# Mutating a minibinder against a Lactobacillaceae cysteine desulfurase

The binder covered a patch of strands and loops on a cysteine desulfurase from Lactobacillaceae, whose sequence here may represent a single domain. This surface was rich in lysine and asparagine, with exposed hydrophobic side chains among them.

Target sequence: MAYGQKAKLQGDTRTFELSPEIKRYSLRDVGFVESKGGKFTLERSLDPNSPYNQGFKFKMTVTSALDGFKMVTTTANGIKEVNVFKGNNAETHIEQLNYILKDLMDHNIIVEE

Starting binder, 63 residues: MTLEEFKKLFKKYYPEYKNNPIENPEEFTEEGKTEDMLLVEKYGIKFKGEIWDIKDELDEELQ

Modelled complex:
Amino acid sequence: MAYGQKAKLQGDTRTFELSPEIKRYSLRDVGFVESKGGKFTLERSLDPNSPYNQGFKFKMTVTSALDGFKMVTTTANGIKEVNVFKGNNAETHIEQLNYILKDLMDHNIIVEE
Amino acid sequence: MTLEEFKKLFKKYYPEYKNNPIENPEEFTEEGKTEDMLLVEKYGIKFKGEIWDIKDELDEELQ
Repeated sequence: MAYGQKAKLQGDTRTFELSPEIKRYSLRDVGFVESKGGKFTLERSLDPNSPYNQGFKFKMTVTSALDGFKMVTTTANGIKEVNVFKGNNAETHIEQLNYILKDLMDHNIIVEE
Repeated sequence: MTLEEFKKLFKKYYPEYKNNPIENPEEFTEEGKTEDMLLVEKYGIKFKGEIWDIKDELDEELQ
């Protein structure tokens, strides 16, 4: 997956764009950490209550210049993308995902198209 | 296995993982996986802190 101005998660109907108002302090306030190469990375669990390694994760990275991003939902070890809108726990995953996305939008990091 | 060895093995199978996302979380199969792919998944737990950086680096190479 490449960095770009737009992203759509596997199985989602929504498209998000990187906000033109994005600021480094907003990324830090939400919980992004600076990673290798000066990029900003956020990881959140979509399964806080699962004791058996069935936890899916939301991951997002923003370029150091704040001019590109990518986002994905993955298995716990991050190896494979996963459609979190399907499966027996989809309701929980969607609720957690929507909370994360709202927080990102509230901080002017992304906008919904 | 060392981190360097893991990176080589993961890089070999990364296109397969990228092109075959999980569409239905309730479907679970070990069919079609090679012994090496199973090793990547096993050691992915040990090296989970490295996976994101490795994927990011590989995505730039494949673009």

Every structure and outcome here was computed rather than measured, with effects on binding judged from models of the complex. Each mutant was made from the best design so far, called the reference, and compared with it. Mutated residues always belonged to the binder.

Mutant 1 combined Pro25 to Glu, Glu26 to Tyr, Lys55 to Val and Gln63 to Trp. On the target, Pro25 had rested against Phe56, Val82 and Lys86, Glu26 had hydrogen-bonded to Asn88, Lys55 had bonded to the Gly78 backbone, and Gln63 had grazed Ala2. The mutant was predicted to lose much of its affinity. No reliable complex emerged, perhaps because the binder's loop lost both a rigid proline and a hydrogen-bonding glutamate.

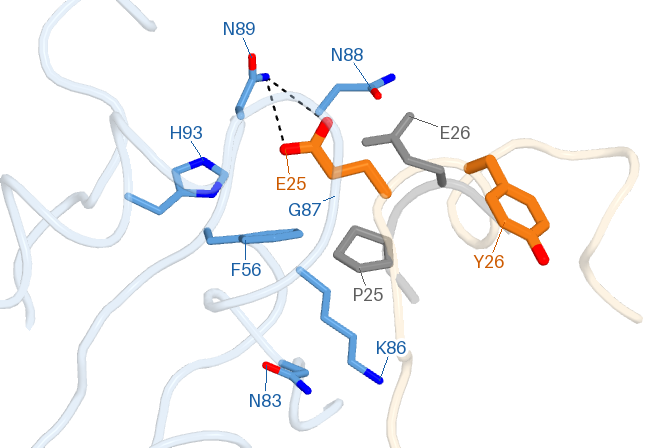
Pro25 to Glu and Glu26 to Tyr near target Phe56, Lys86 and Asn88, with old side chains gray, new ones orange and target residues blue. Throughout, dashed lines are the polar contacts of just the one model drawn; the text follows the consensus of the predictions, so the two can differ.

Mutant 2 changed Phe28 to Glu, at a loop position with no lasting target contact. The modelled interface became stronger, and this mutant became the reference. Glu28 lightly touched target Lys80, suggesting that a negative charge suited this neighborhood better than an aromatic ring.

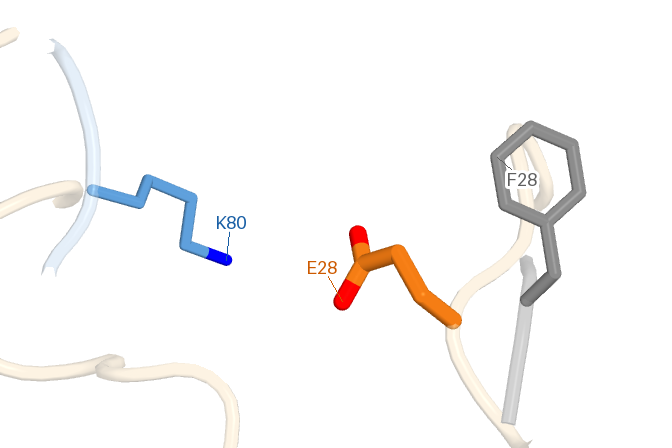
Phe28 to Glu beside target Lys80.

Mutant 3 carried Tyr17 to Met, Ile22 to Leu, Trp52 to Tyr and Asp59 to Glu. Tyr17 had covered target Ile79 and Lys80, while Ile22 had paired its backbone with target Glu81 and Asn83. Trp52 had lain across target Lys59, Thr61, Lys70 and Val72, and Asp59 had formed a salt bridge with that Lys70. Predicted affinity was far lower than the reference's. The binder could not be placed with confidence, so even fairly conservative replacements may together have spoiled the fit.

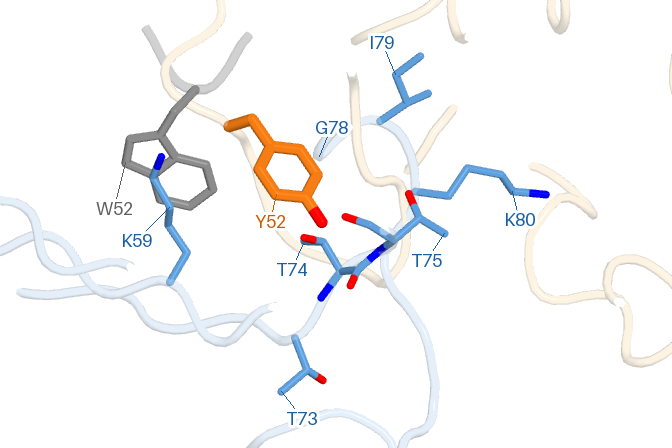
Trp52 to Tyr, overlaid on the earlier pose, near target Lys59, Thr73 and Gly78.

Mutant 4 changed Lys48 to Ala and Lys55 to Leu in the second helix. Lys48 had contacted target Tyr52, Asn53 and Asn77, and Lys55 had hydrogen-bonded to target Gly78. The computed verdict was impaired binding. Ala48 retained only the Asn77 contact and Leu55 merely brushed Gly78. The lost interactions may have outweighed a new salt bridge from binder Glu28 to target Lys80.

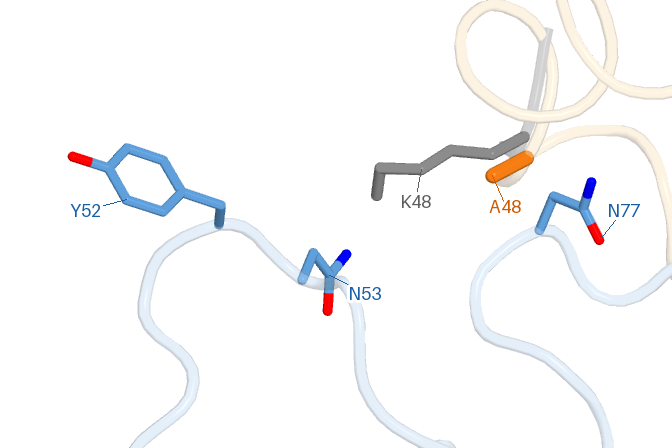
Lys48 to Ala near target Tyr52, Asn53 and Asn77.

Mutant 5 combined Glu26 to Asp, Glu41 to Arg, Ile51 to Leu and Glu57 to Lys. On the target, Glu26 had bonded to Asn88, Glu41 had grazed Asn77 and Ile79, Ile51 had leaned on Gly78, and Glu57 had paired with Lys36. It was predicted to be a far worse binder than the reference. No dependable arrangement appeared, plausibly because two acids became bases facing a lysine-rich surface.

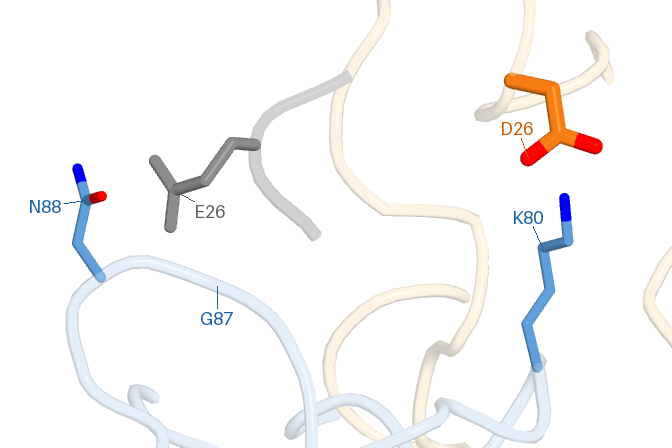
Glu26 to Asp, overlaid on the earlier pose, near target Gly87 and Asn88.

Mutant 6 carried Glu23 to Arg, Pro25 to Gln, Ile51 to Leu and Lys55 to Val. Glu23 had hydrogen-bonded to target Gln10 and Asn83 and paired with target Lys86. Pro25 had touched target Phe56 and Lys86, and both helix residues had met target Gly78. The mutant lost a great deal of predicted affinity. Its placement was uncertain, and repulsion between Arg23 and target Lys86 was one possible cause.

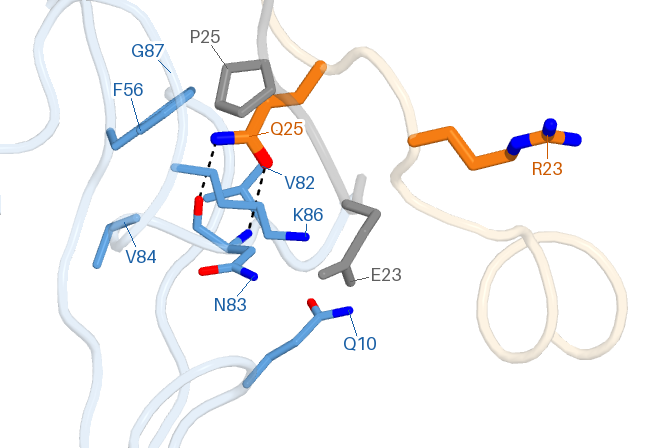
Pro25 to Gln and Glu23 to Arg near target Gln10, Phe56 and Lys86.

Mutant 7 changed only Glu41 to Pro, where the glutamate had skimmed target Asn77 and Ile79. The predicted interface became far weaker, with no convincing complex. Proline lacks the amide hydrogen needed within a helix, so it probably distorted the binder's second helix.

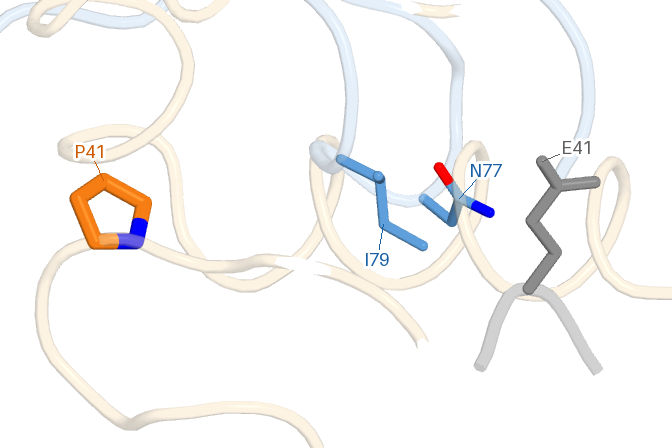
Glu41 to Pro, overlaid on the earlier pose, near target Asn77 and Ile79.

Mutant 8 paired Val40 to Trp with Glu57 to Lys. Val40 had just reached target Ile79, and Glu57 had formed a salt bridge with target Lys36. Computed affinity fell far below the reference's. The binder found no clear position, which could reflect crowding by tryptophan, repulsion between lysines, or both.

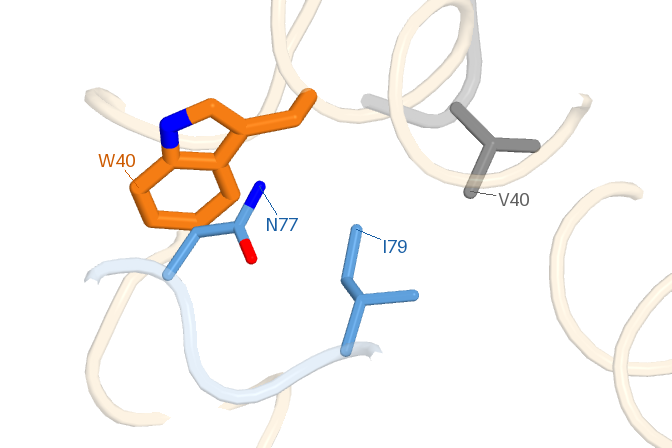
Val40 to Trp, overlaid on the earlier pose, near target Asn77 and Ile79.

Mutant 9 combined Pro21 to Ser, Ile22 to Gln, Glu41 to Met and Asp56 to Ile. On the target, Pro21 had touched Gln10 and Glu81, Ile22 had nestled against Lys80 and Val82, Glu41 had grazed Asn77, and Asp56 had engaged Tyr3, Lys39 and Lys70. The predicted verdict was severe impairment. No trustworthy complex remained, likely because hydrophobic loop packing and the aspartate's salt bridges were removed together.

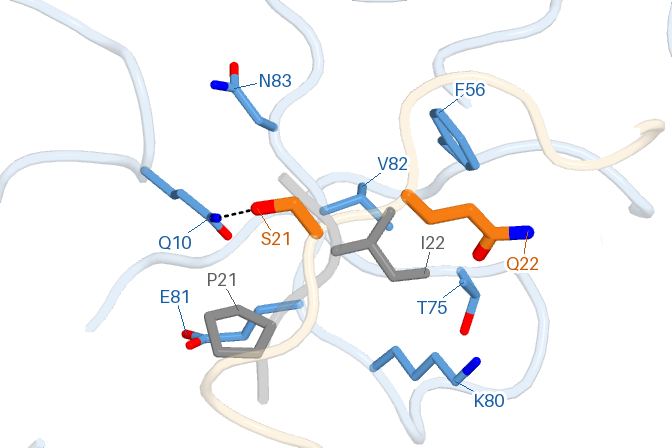
Ile22 to Gln and Pro21 to Ser near target Gln10, Lys80, Glu81 and Val82.

Mutant 10 changed Asp36 to Glu and Glu41 to Asp. Asp36 had made no regular contact, and Glu41 only faint ones with target Asn77 and Ile79. It was modelled as a better binder than the reference, and both mutations were carried forward. Glu36 stayed out of the interface, Asp41 gained a backbone hydrogen bond with target Asn77, and binder Glu28 formed a salt bridge with target Lys80. The shorter acid may have let the helix settle closer, although neither mutation was tested alone.

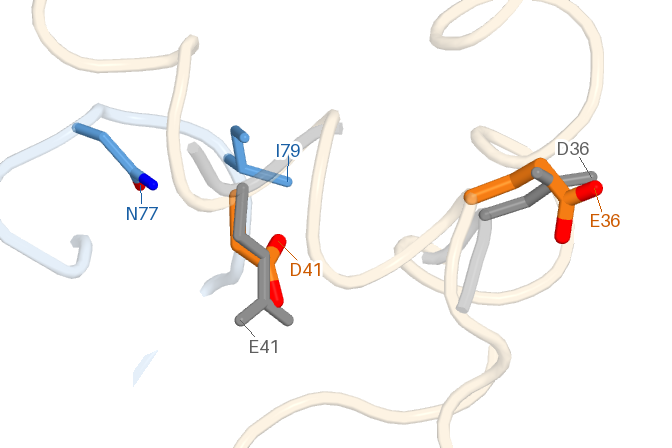
Glu41 to Asp and Asp36 to Glu, with target Asn77 and Ile79.

Mutant 11 carried Pro25 to Gly, Asp41 to Glu, Ile54 to Phe and Lys55 to Ile. Pro25 had rested on target Phe56 and Lys86, Asp41 and Lys55 had bonded to target Asn77 and Gly78 respectively, and Ile54 had lacked a steady partner. The mutant lost predicted affinity heavily and had no well-defined placement. Glycine may have loosened the loop, while the reversal at position 41 may have undone the previous gain.

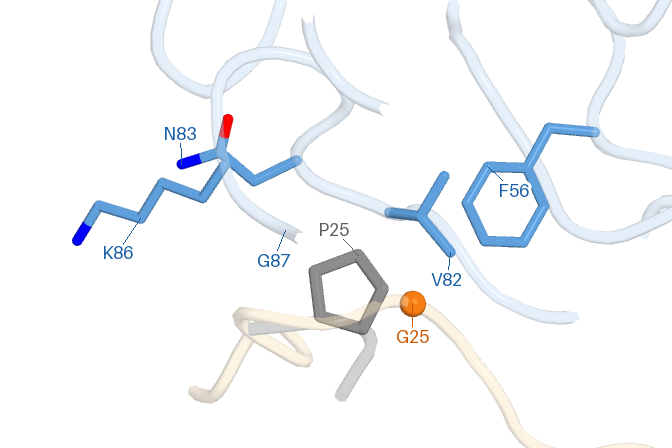
Pro25 to Gly near target Phe56, Val82 and Lys86.

Mutant 12 changed Glu30 to Asp, at a loop position without a stable target contact. The modelled interface became neither appreciably stronger nor weaker, so the reference stayed. Binder Pro25 picked up target Gly87, but Asp30 remained unengaged, which probably explained why side-chain length mattered little.

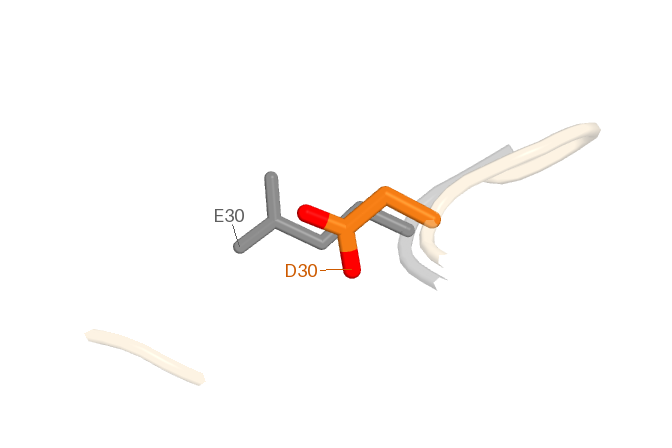
Glu30 to Asp, with no target residue near enough to draw.

Mutant 13 combined Lys48 to Gln, Trp52 to Ala, Lys55 to Ile and Leu58 to Phe. Lys48 had paired with target Glu43 but also sat near the like charge of target Lys57. Trp52 had covered target Lys59, Thr61, Lys70 and Val72, Lys55 had bonded to target Gly78, and Leu58 had lacked a consistent contact. Predicted affinity was higher than the reference's, and all four mutations were kept. Gln48 hydrogen-bonded to target Lys57, Ala52 grazed target Lys59, Ile55 brushed target Gly78 and Ile79, and Phe58 remained unengaged. Turning a repulsion into a hydrogen bond may have outweighed losing the tryptophan's packing and the bridge from binder Glu57 to target Lys36, but no single mutation could be credited.

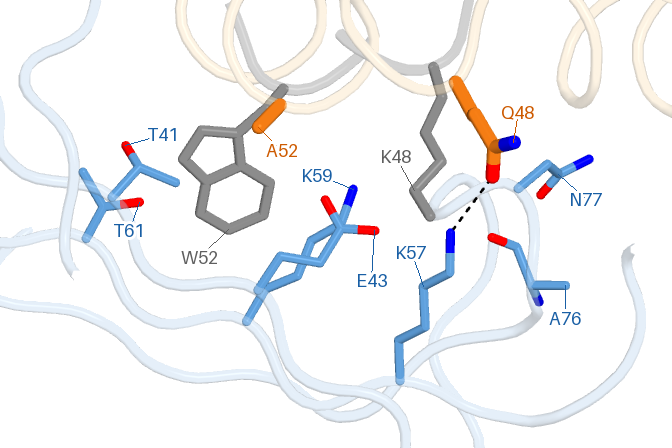
Lys48 to Gln and Trp52 to Ala near target Glu43, Lys57 and Lys59.

Mutant 14 changed Phe6 to Ile in the first helix, where the ring had scarcely reached target Ile79. The computed verdict was a large impairment. Ile6 made no lasting contact and binder Ile51 left target Gly78, although binder Glu57 regained target Lys36. These shifts hardly explained so large an effect; Phe6 may have supported the binder's own fold.

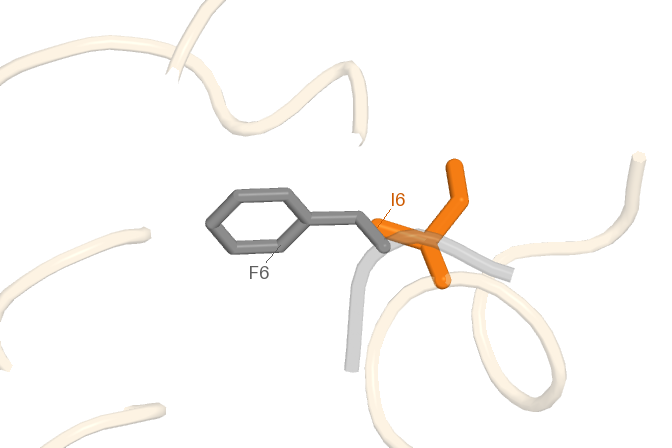
Phe6 to Ile, with the old binder overlaid on the new pose and no target residue near enough to draw.

Mutant 15 changed Gln48 to Val and Ala52 to Trp. Gln48 had hydrogen-bonded to target Lys57, and Ala52 had grazed target Lys59. It was predicted to be a worse binder than the reference. Val48 leaned on target Asn77, and Trp52 again covered target Lys59, Lys70 and Val72. The added packing apparently did not make up for the lost hydrogen bond.

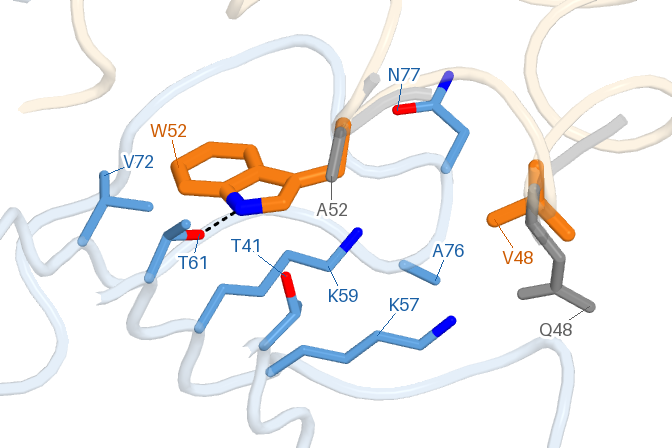
Gln48 to Val and Ala52 to Trp near target Lys57, Lys59, Val72 and Asn77.

Mutant 16 paired Phe6 to Arg with Ile55 to Gln. Both old residues had lightly touched target Ile79, and Ile55 also target Gly78. The mutant lost much of its predicted affinity. Gln55 bonded to target Lys59, among other gains, but Arg6 found no partner, and binder Asn20, Gln48 and Ile51 lost their respective interactions with target Lys80, Lys57 and Gly78. As in mutant 14, removing Phe6 may have disturbed helix packing.

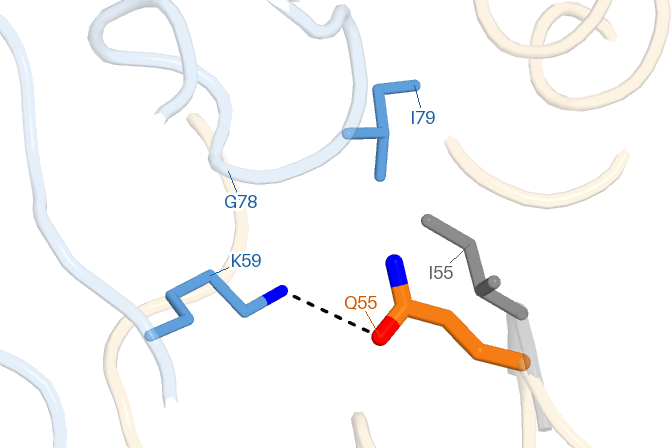
Ile55 to Gln near target Lys59, Gly78 and Ile79.

Mutant 17 changed Gly44 to Asn and Ile45 to Tyr. Gly44 had skimmed target Asn77 and Ile79, and Ile45 had pressed against that asparagine. The modelled interface became much weaker. Asn44 now met Asn77, but Tyr45 lacked a steady contact, binder Asp41 lost its backbone bond, and binder Tyr17 and Glu28 released target Lys80. The larger side chains probably pushed the helix off the target loop.

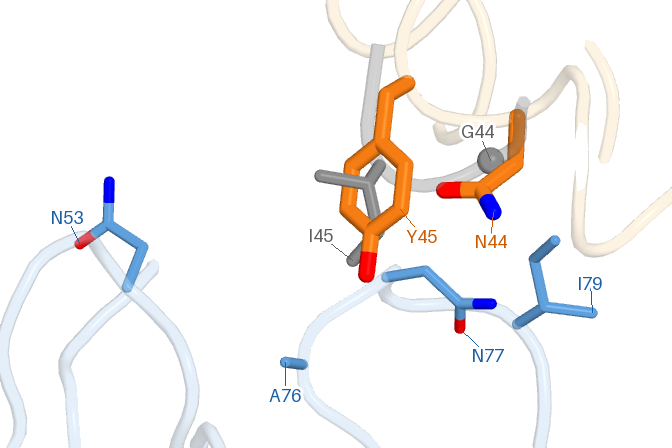
Ile45 to Tyr and Gly44 to Asn near target Ala76, Asn77 and Ile79.

Mutant 18 changed Glu23 to Ser and Pro25 to Ser. On the target, Glu23 had engaged Gln10, Asn83 and Lys86, and Pro25 had covered Phe56, Lys86 and Gly87. Expected affinity was far lower than the reference's, and no credible complex emerged. Serine presumably supplied neither the glutamate's reach and charge nor the proline's rigidity.

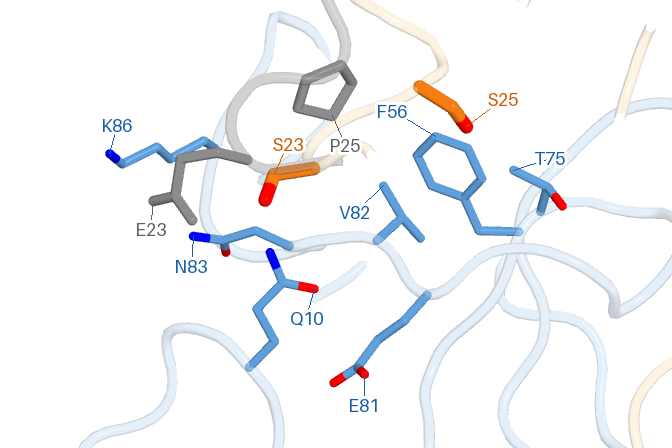
Pro25 to Ser and Glu23 to Ser, overlaid on the earlier pose, near target Gln10, Phe56, Asn83 and Lys86.

The best design was mutant 13, which had a confidently modelled interface and was predicted to bind far better than the start. It carried Phe28 to Glu, Asp36 to Glu, Glu41 to Asp, Lys48 to Gln, Trp52 to Ala, Lys55 to Ile and Leu58 to Phe.

Final sequence: MTLEEFKKLFKKYYPEYKNNPIENPEEETEEGKTEEMLLVDKYGIKFQGEIADIIDEFDEELQ

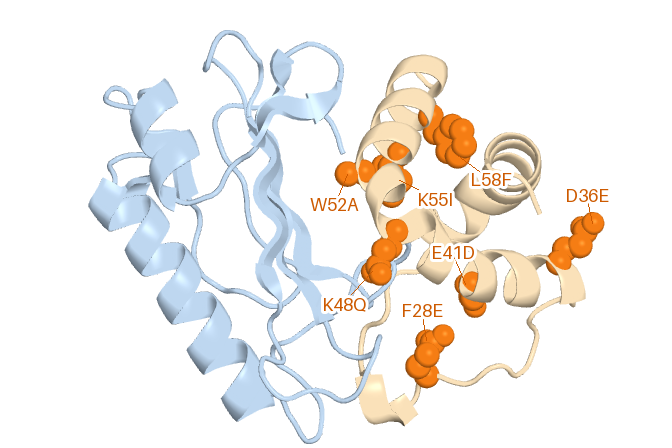
The final complex, with the target pale blue, the binder pale orange and side chains that differ from the start as orange spheres.

The predictions favored a binder loop in which Ile22 paired its backbone with target Glu81 and Asn83, Pro25 rested on target Phe56, and Glu26 bonded to target Asn88. They favored hydrophobic or aromatic side chains around target Ile79, supplied by binder Phe10, Tyr17 and Ile51. Most contacted target lysines were met by binder acids: Lys86 by Glu23, Lys80 by Glu28, Lys39 by Asp56 and Glu60, and Lys70 by Asp56 and Asp59. Neutral, polar Gln48 appeared to suit target Lys57, and the compact set of Asp41, Gly44 and Ile45 to suit target Asn77, while binder position 52 needed no large ring.

Single mutations argued against replacing binder Phe6 or putting proline at position 41. Combined mutations argued, less specifically, against replacing Pro25, adding bulk at positions 40, 44 and 45, and turning the binder's acids into bases opposite the target's lysines.